The surface of the arsenate reductase family protein that this nanobody covers spans a helix and its following loop, a pair of strands with the turn between them, and the C-terminal helix. It is rich in acidic side chains, with nonpolar residues and glycines among them. Every structure and binding outcome described here is computed, not measured.

Target sequence: MGLTFYHYPKCGTCRKAKNWLDNNEVSYEEINLVENPPEKEQLREMYRESGLPIRRFFNTSGKKYRELGLKDKIGESSEEELLELLASDGMLIKRPLATDGENITLGFKEKTYEEAWK

Starting binder sequence: QVQLVESGGGMVQPGGSLRLSCAASGFRFGGRTMSWVRRAPGKGPEWVSTIYFQSGYISYAESVEGRFTISRDNAKNTLYLQMNSLKPEDTALYYCAKRKRFFTGSNEYYWGQGTQVTVSS

This is the structural model for those sequences.
């Protein structure tokens, strides 16, 4: 399985990540995160692999995050409820999100991409 | 092909120390979460420790916390387990482990051959 790159085309961070992948000749499949978000079980597995707190999977600067008041609600919600929420609306998912089924990266940092994908 | 080769096991007395190594090849070691698992005689596999790639977080089984230290040297593609204050119950075959694909709905791992640790007086 190759690299799957979940992004939102108008996202500046996603463009930086895509440019890095192209410049380093890493092959990937682009998926629009809003139109085709990962399924709940895929998100669960990526979350487990990441070792990150589940809050890190949310797009905390996004309008939908603010409208739902998630800043105050995440601490009161179960992991199952939060995974369900992420799967229900791709606008809530931190981007870019990349995986090859063995590893995952969340957001973009050049050093991290170099270690994970190059 | 993923290859994991454990070494550094041996016989020690209770209270002793050993440092295990795992030489890795066939994948980008620095960009991967890695684990140690052990198998005591007559028992199933027991998770020991994980060092996560994305978070940098390190986690230990309660039975070894404070005594064992996981570390890695990405330049040498090597994972380590420093084991201090060893007890007879730490006697086991120790494996370096890398998770295969996590989207298959299974928790399958690549394993090395293991290295035997025996703690007895």
């Amino acid at each position: 399985m190759g690299l799957t790159f979940y992004h939102y085309p108008k996202c500046g961070t996603c463009r930086k990540a895509k440019n890095w992948l192209d410049n380093n000749e890493v092959s990937y499949e682009e998926i629009n995160l809003v139109e085709n978000p990962p399924e709940k079980e895929q998100l669960r597995e990526m979350y487990r692999e990441s070792g990150l707190p589940i809050r890190r999977f949310f797009n905390t600067s996004g309008k939908k995050y603010r409208e739902l008041g998630l800043k105050d609600k995440i601490g009161e919600s179960s992991e199952e409820e939060l995974l369900e929420l992420l799967a229900s609306d791709g606008m809530l998912i931190k981007r870019p999100l990349a995986t090859d089924g063995e590893n995952i990266t969340l957001g973009f940092k050049e050093k991290t991409y170099e270690e994970a994908w190059k | 092909q993923v290859q994991l080769v454990e070494s550094g096991g041996g016989m020690v007395q209770p209270g002793g120390s050993l440092r295990l190594s795992c030489a890795a090849s066939g994948f980008r070691f620095g960009g991967r979460t890695m684990s140690w698992v052990r198998r005591a005689p007559g028992k199933g596999p027991e998770w020991v420790s994980t060092i996560y790639f994305q978070s940098g977080y390190i986690s230990y089984a309660e039975s070894v916390e404070g005594r064992f230290t996981i570390s890695r040297d990405n330049a040498k593609n090597t994972l380590y387990l420093q084991m201090n204050s060893l007890k007879p119950e730490d006697t086991a075959l120790y494996y370096c482990a890398k998770r295969k694909r996590f989207f298959t709905g299974s928790n399958e791992y690549y394993w090395g051959q293991g290295t035997q640790v025996t703690v007895s007086s």

Numbering runs sequentially along each chain, without an antibody scheme. Target residues are labelled as such, and all others belong to the binder. Each design is compared with the parent sequence, the best one up to that point.

## Design 1: positions 31 and 57

Together, G31->H and Y57->W are predicted to weaken affinity greatly. In CDR1, the backbone of G31 hydrogen-bonds to target N103, while Y57 in CDR2 only grazes target G51. Histidine may need room that glycine does not, but the variant has no reliable modelled complex, and neither substitution can be singled out. Both are dropped.

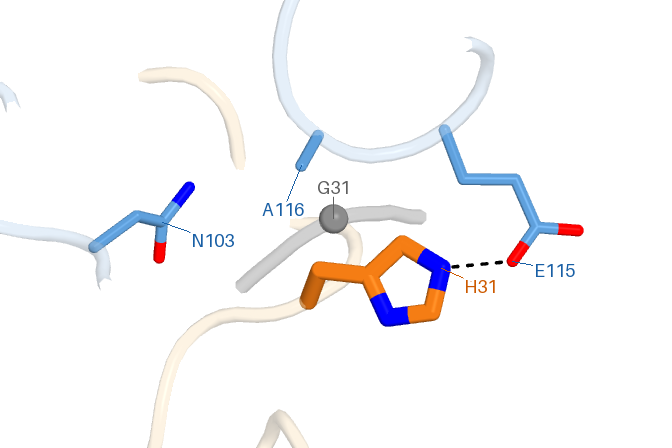
G31->H, with the old residue in gray, the new side chain in orange, and target N103, E115 and A116 in blue. In every panel, a dashed line is a polar contact in that particular model; the description keeps to bonds found in a majority of the models.

## Design 2: positions 98 and 100

Bearing the K98->H and K100->N substitutions, the binder is expected to bind less strongly. Of these CDR3 lysines, K98 forms a salt bridge with target E102 and K100 just reaches it. The new arrangement is uncertain, although removing positive charge beside an acidic turn is a plausible cost. Both lysines stay.

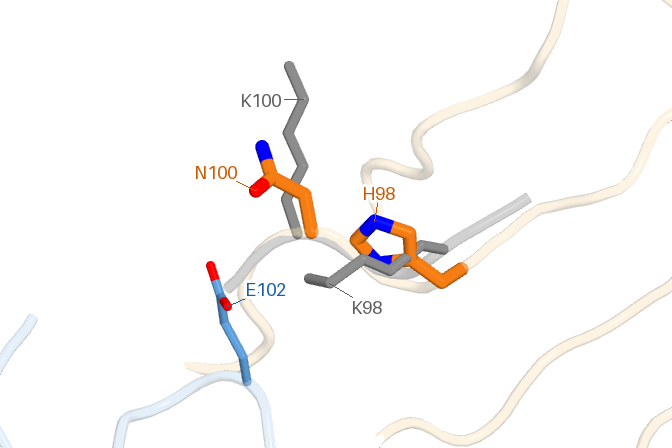
K98->H and K100->N beside target E102.

## Design 3: positions 52 and 55

Once Y52->T and S55->K are made, the predicted grip is far looser than that of the parent sequence, which is retained. In CDR2, Y52 rests on target G51, and S55 hydrogen-bonds to the backbone of target S50 and G51. No dependable structure emerges. Losing the ring, or crowding this close approach with lysine, could be responsible.

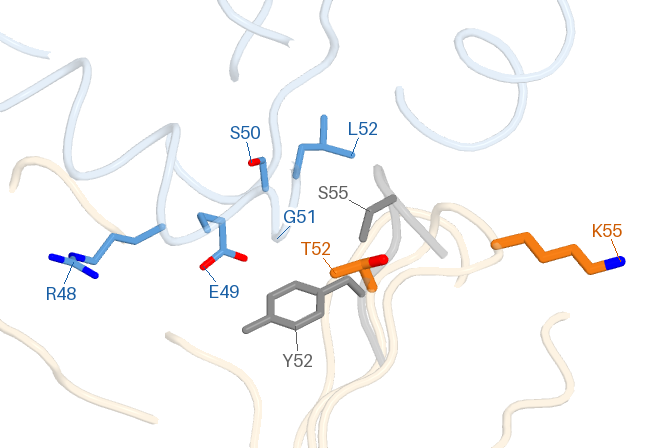
Y52->T and S55->K with target residues R48 through L52.

## Design 4: positions 54 and 101

The pair Q54->L and R101->N greatly improves predicted affinity. Q54 lies against target S50, L52 and T105; leucine keeps these neighbours and adds target I104, suggesting that a nonpolar side chain suits this site. In CDR3, R101 touches target M1 and E102 and hydrogen-bonds to the backbone of target D100, whereas N101 simply rests on target G101. The credit cannot be divided, and both substitutions enter the parent sequence.

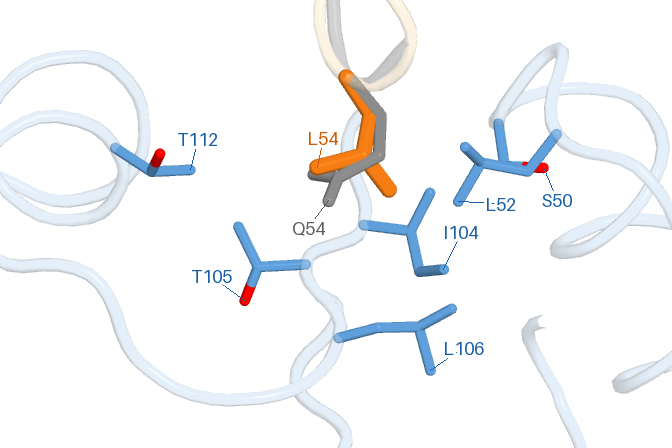
Q54->L among target S50, L52, I104 and T105.

## Design 5: positions 32 and 101

With R32->H and N101->S, the binder is predicted to bind with about unchanged strength. Histidine in CDR1 gives up salt bridges to target D100 and E102 for plain contact with the latter. Serine replaces packing against target G101 with a hydrogen bond to its backbone, and F103 loses touch with target E45 and M46. These changes may be minor or may offset each other. The parent sequence stands.

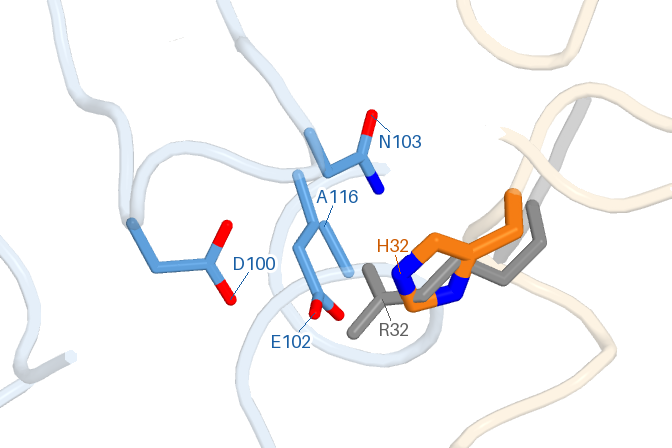
R32->H near target D100, E102 and N103.

## Design 6: position 103

After F103->L, the binder is expected to grip about as tightly as the parent sequence. This CDR3 phenylalanine spreads across target M1, Q42, E45, M46, T99 and G101. Leucine retains only target Q42 and G101, and R32 loses its salt bridge to target D100. A smaller hydrophobic residue apparently suffices, but with no gain, F103 is kept.

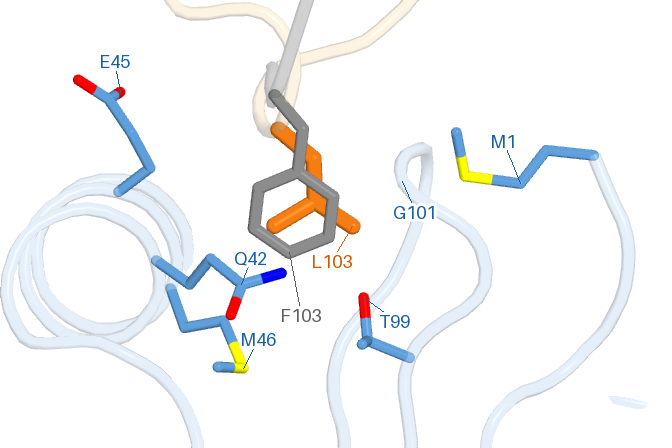
F103->L with target M1, Q42, E45, M46, T99 and G101.

## Design 7: positions 52 and 103

Combining Y52->D with F103->Q sharply weakens computed affinity. Y52 lies against target E49 and G51, so aspartate would bring like charges together. Glutamine would put a polar amide where F103 covers target M1 and M46. Either explanation is tentative, since the binder cannot be placed with confidence. Neither substitution is kept.

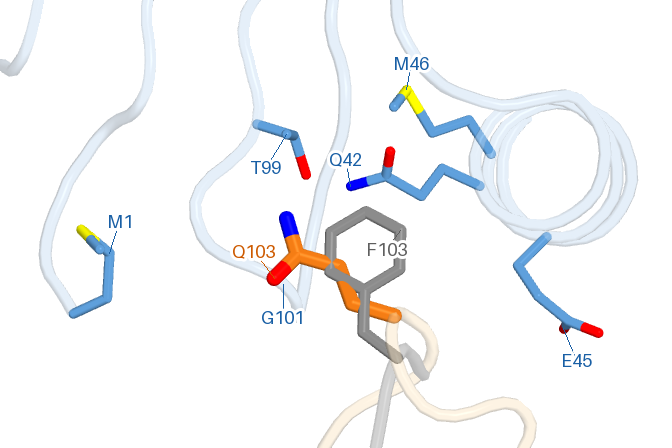
F103->Q beside target M1, Q42, M46 and T99.

## Design 8: positions 53 and 102

Carrying F53->V and F102->L, the binder is predicted to bind much less strongly. F53 in CDR2 meets target N103, T112, E115 and A116. F102 in CDR3 sits between target helix residues E45, M46 and E49 and target turn residues G101 to N103. The smaller replacements may underfill these sites, though no trustworthy model shows which matters. Both phenylalanines remain.

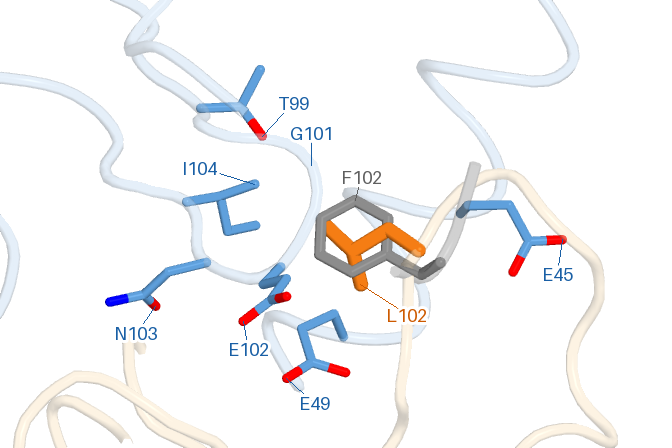
F102->L among target E45, E49, G101, E102 and N103.

## Design 9: position 53

Once F53->Y is made, the modelled grip is far looser than that of the parent sequence. Tyrosine preserves the ring's contacts and adds hydrogen bonds to target E115 and the backbone of target T112, so the contacts do not explain the loss. One possibility is that stripping water from the hydroxyl costs more than those bonds repay. F53 stays.

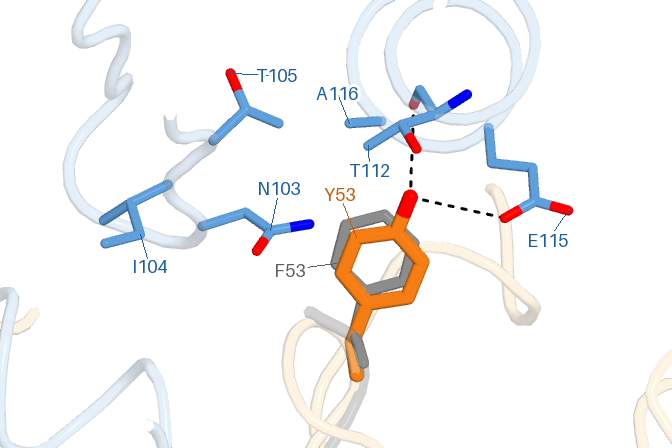
F53->Y next to target N103, T112, E115 and A116.

## Design 10: positions 33 and 55

T33->I together with S55->T is predicted to reduce affinity severely. Isoleucine cannot make the hydrogen bond from T33 in CDR1 to target E49. Threonine keeps the hydroxyl of S55 but adds a methyl group near the backbone of target S50 and G51. Without a credible complex, the lost bond and possible crowding remain conjectures. The pair is discarded.

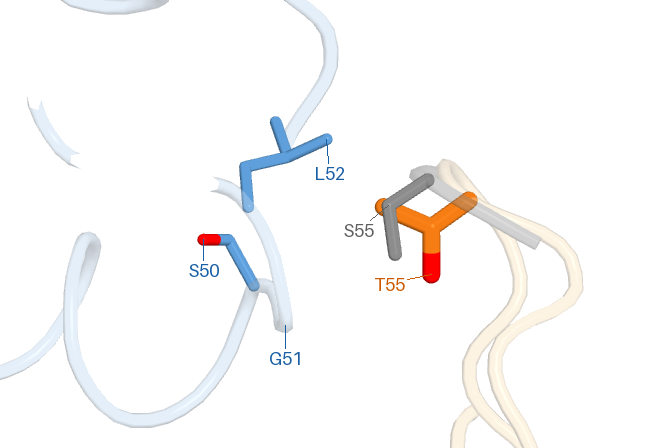
S55->T alongside target S50, G51 and L52.

## Design 11: positions 57 and 102

Bearing Y57->Q and F102->P, the binder is expected to bind far more weakly. Position 57 skims target G51 before and after. Proline, which lacks an amide hydrogen, loses the backbone hydrogen bond that F102 makes with target G101 and packs only against target E49 and E102. Neighbouring contacts also shift. Position 102 is the likelier cause, though it is not isolated here, and neither change is adopted.

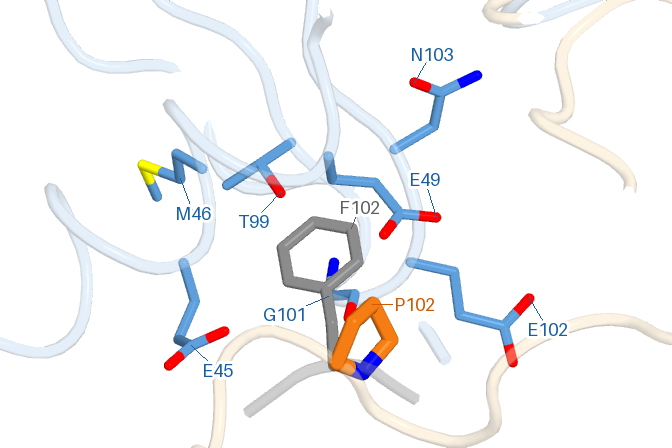
F102->P with target E45, M46, E49, G101 and E102.

## Design 12: positions 55 and 103

With S55->T and F103->T in place, the predicted hold is much looser than that of the parent sequence, which is kept. The changes affect both the serine bonded to target S50 and G51 and the ring covering target M1 and M46. Threonine may be too bulky at the first site, or too small and polar at the second; the bound geometry is unresolved.

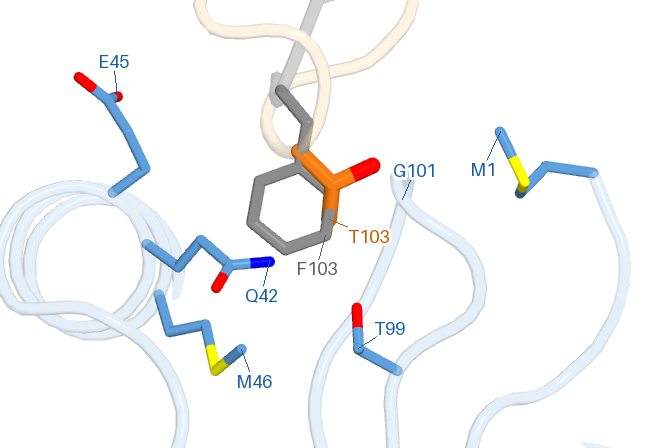
F103->T near target M1, Q42, M46 and G101.

## Design 13: position 101

N101->G weakens predicted affinity for the target. Asparagine rests against target G101, whereas the binder's new glycine only brushes target G101 and E102. Glycine also allows more backbone freedom, which might make the adjacent F102 and F103 harder to hold in position. N101 is retained.

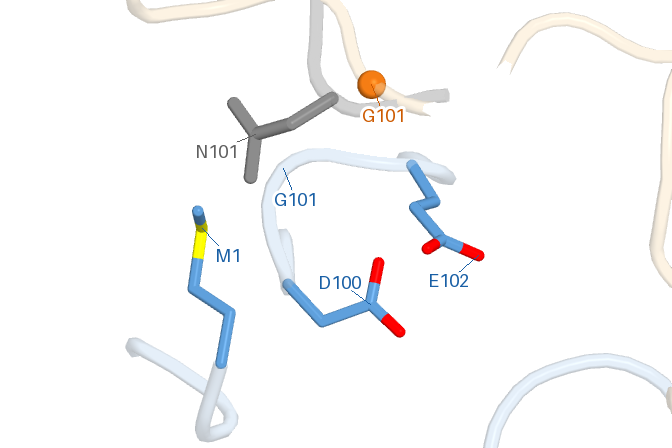
Binder N101->G with target M1, D100, G101 and E102.

## Design 14: position 33

Bearing the T33->N substitution, the binder is predicted to bind more strongly. Threonine hydrogen-bonds to the side chain of target E49, while asparagine engages both its side chain and its backbone. Nearby, R32 gains contact with target N103. The longer reach of the amide probably accounts for the benefit, and N33 joins the parent sequence.

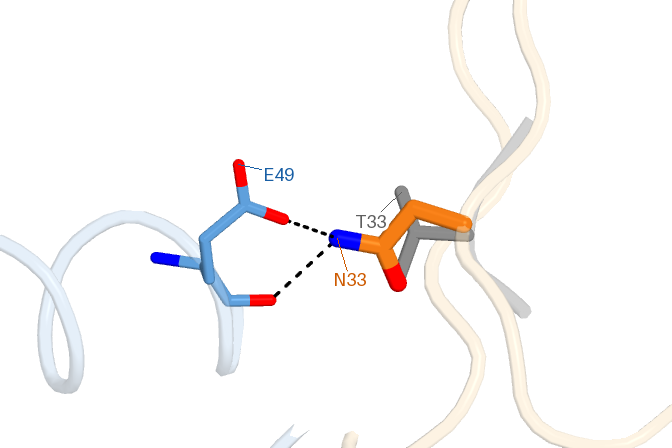
T33->N beside target E49.

## Design 15: positions 32 and 52

Once R32->S and Y52->F are made, the binder is expected to grip more tightly than the parent sequence. Serine gives up the salt bridges to target D100 and E102 and scarcely reaches target N103, with which G31 and F53 also lose contact. F52 covers target E49 and G51 just as tyrosine does. The contacts offer no reason for the gain, but the R32 salt bridges appear dispensable. Both substitutions are carried forward.

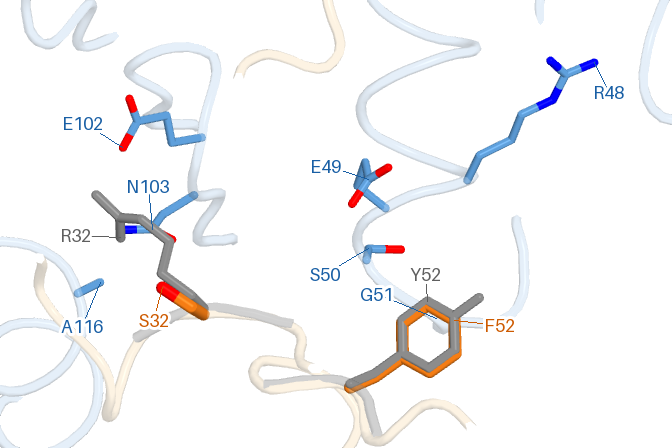
R32->S and Y52->F with target E49, G51, E102 and N103.

## Design 16: positions 31 and 102

G31->A combined with F102->D greatly lowers computed affinity. G31 now shares a backbone hydrogen bond with target E115, which alanine exchanges for contact with target N103 and A116. Aspartate loses the packing and backbone bond of F102, leaving a glancing contact with target G101. A carboxylate is probably unwelcome among target E45, E49 and E102, although alanine may contribute to the loss. The parent sequence is unchanged.

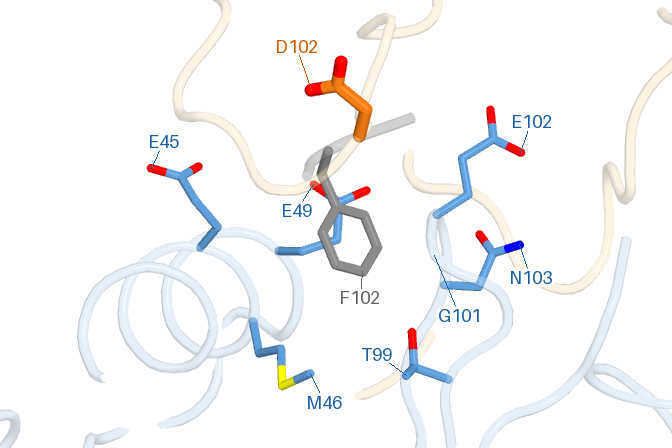
F102->D among target E45, E49, G101 and E102.

## Design 17: positions 52 and 54

Carrying F52->I and L54->S, the binder is predicted to bind far less strongly. Isoleucine keeps contact with target G51 but loses target E49. Serine no longer reaches target I104 or T105 and hardly meets target S50 and L52. S55 also loses its hydrogen bonds to the target backbone, suggesting that the larger side chains help seat CDR2. Both changes are rejected.

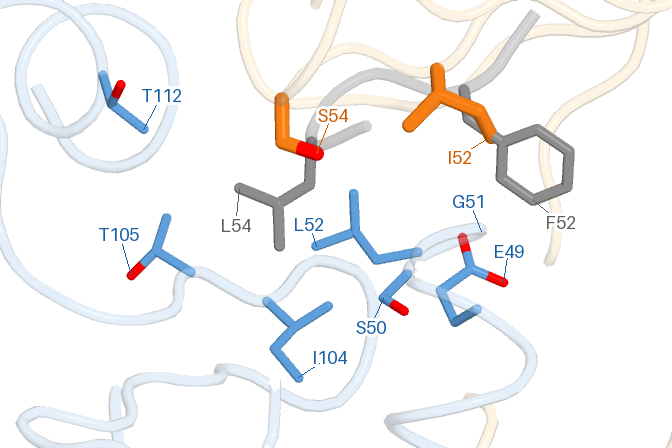
F52->I and L54->S with target E49 through L52, I104 and T105.

## Design 18: position 102

After F102->R, the computed grip is much looser than that of the parent sequence. Arginine preserves the backbone bond to target G101 and adds a hydrogen bond to the backbone of target E102. However, it loses packing against target E45, M46, G101 and N103 and forms no salt bridge. Despite its acidic surroundings, this site seems to favor a well-fitted ring over an opposite charge. F102 stays.

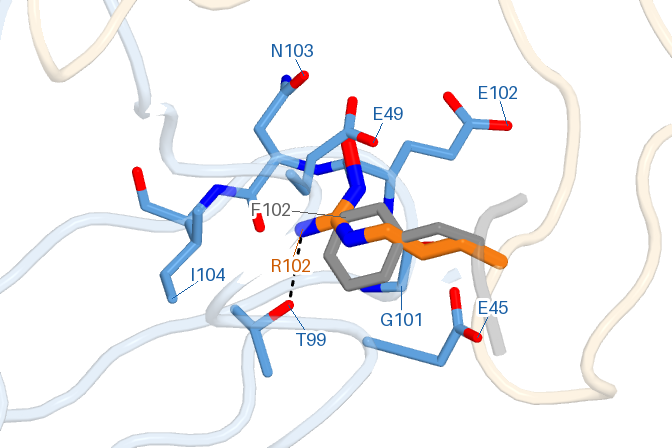
F102->R near target E45, E49, G101, E102 and N103.

## Design 19: positions 52 and 108

Together, F52->Y and E108->Y are predicted to weaken affinity. Either ring at position 52 lies against target E49 and G51, and neither residue at CDR3 position 108 makes lasting contact, so the contacts leave the decline unexplained. A preference for F52 would agree with design 15, but neither comparison isolates it. The parent sequence is kept.

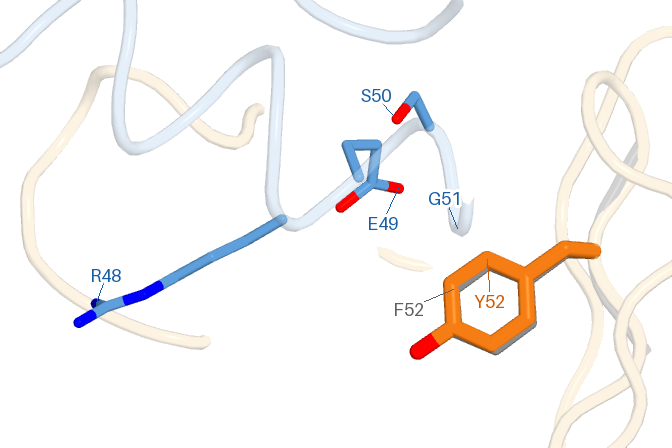
F52->Y beside target R48, E49, S50 and G51.

## What the target asks of a binder

Design 15 is the best overall, with predicted binding far stronger than that of the starting sequence. It carries R32->S, T33->N, Y52->F, Q54->L and R101->N, and its interface is modelled with confidence.

Final binder sequence: QVQLVESGGGMVQPGGSLRLSCAASGFRFGGSNMSWVRRAPGKGPEWVSTIFFLSGYISYAESVEGRFTISRDNAKNTLYLQMNSLKPEDTALYYCAKRKNFFTGSNEYYWGQGTQVTVSS

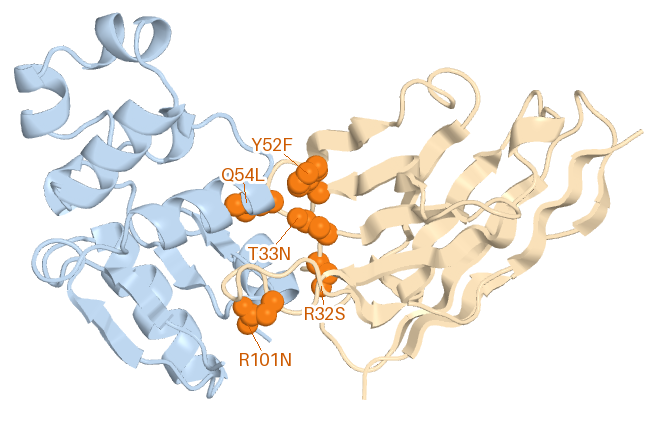
The whole final complex, with the target in pale blue, the binder in pale orange, and side chains that differ from the start as orange spheres.

The predictions favor hydrophobic anchors on this acidic surface. In CDR3, F102 fits between the target's helix and turn while bonding to the backbone of target G101, and position 103 accepts phenylalanine or leucine. In CDR2, the favored arrangement has F52 over target E49 and G51, F53 against the target's C-terminal helix, and L54 beside target L52 and I104.

Around these anchors, the predictions favor compact residues: N33 bonding to target E49, S55 to the backbone of target S50 and G51, and N101 resting on target G101. G31 supplies a backbone bond, though the evidence for both G31 and S55 comes from paired substitutions. K98 pairs with target E102 and the untested R99 with target E45 and E49, while position 32 appears not to need a charge.

The clearest changes to avoid are tyrosine at 53, arginine at 102 and glycine at 101. Paired substitutions also argue against other replacements of F102, polar residues at 103, serine at 54, loss of the ring at 52, and added bulk at 31 or 55. An extra hydrogen bond or a complementary charge does not by itself ensure better predicted binding.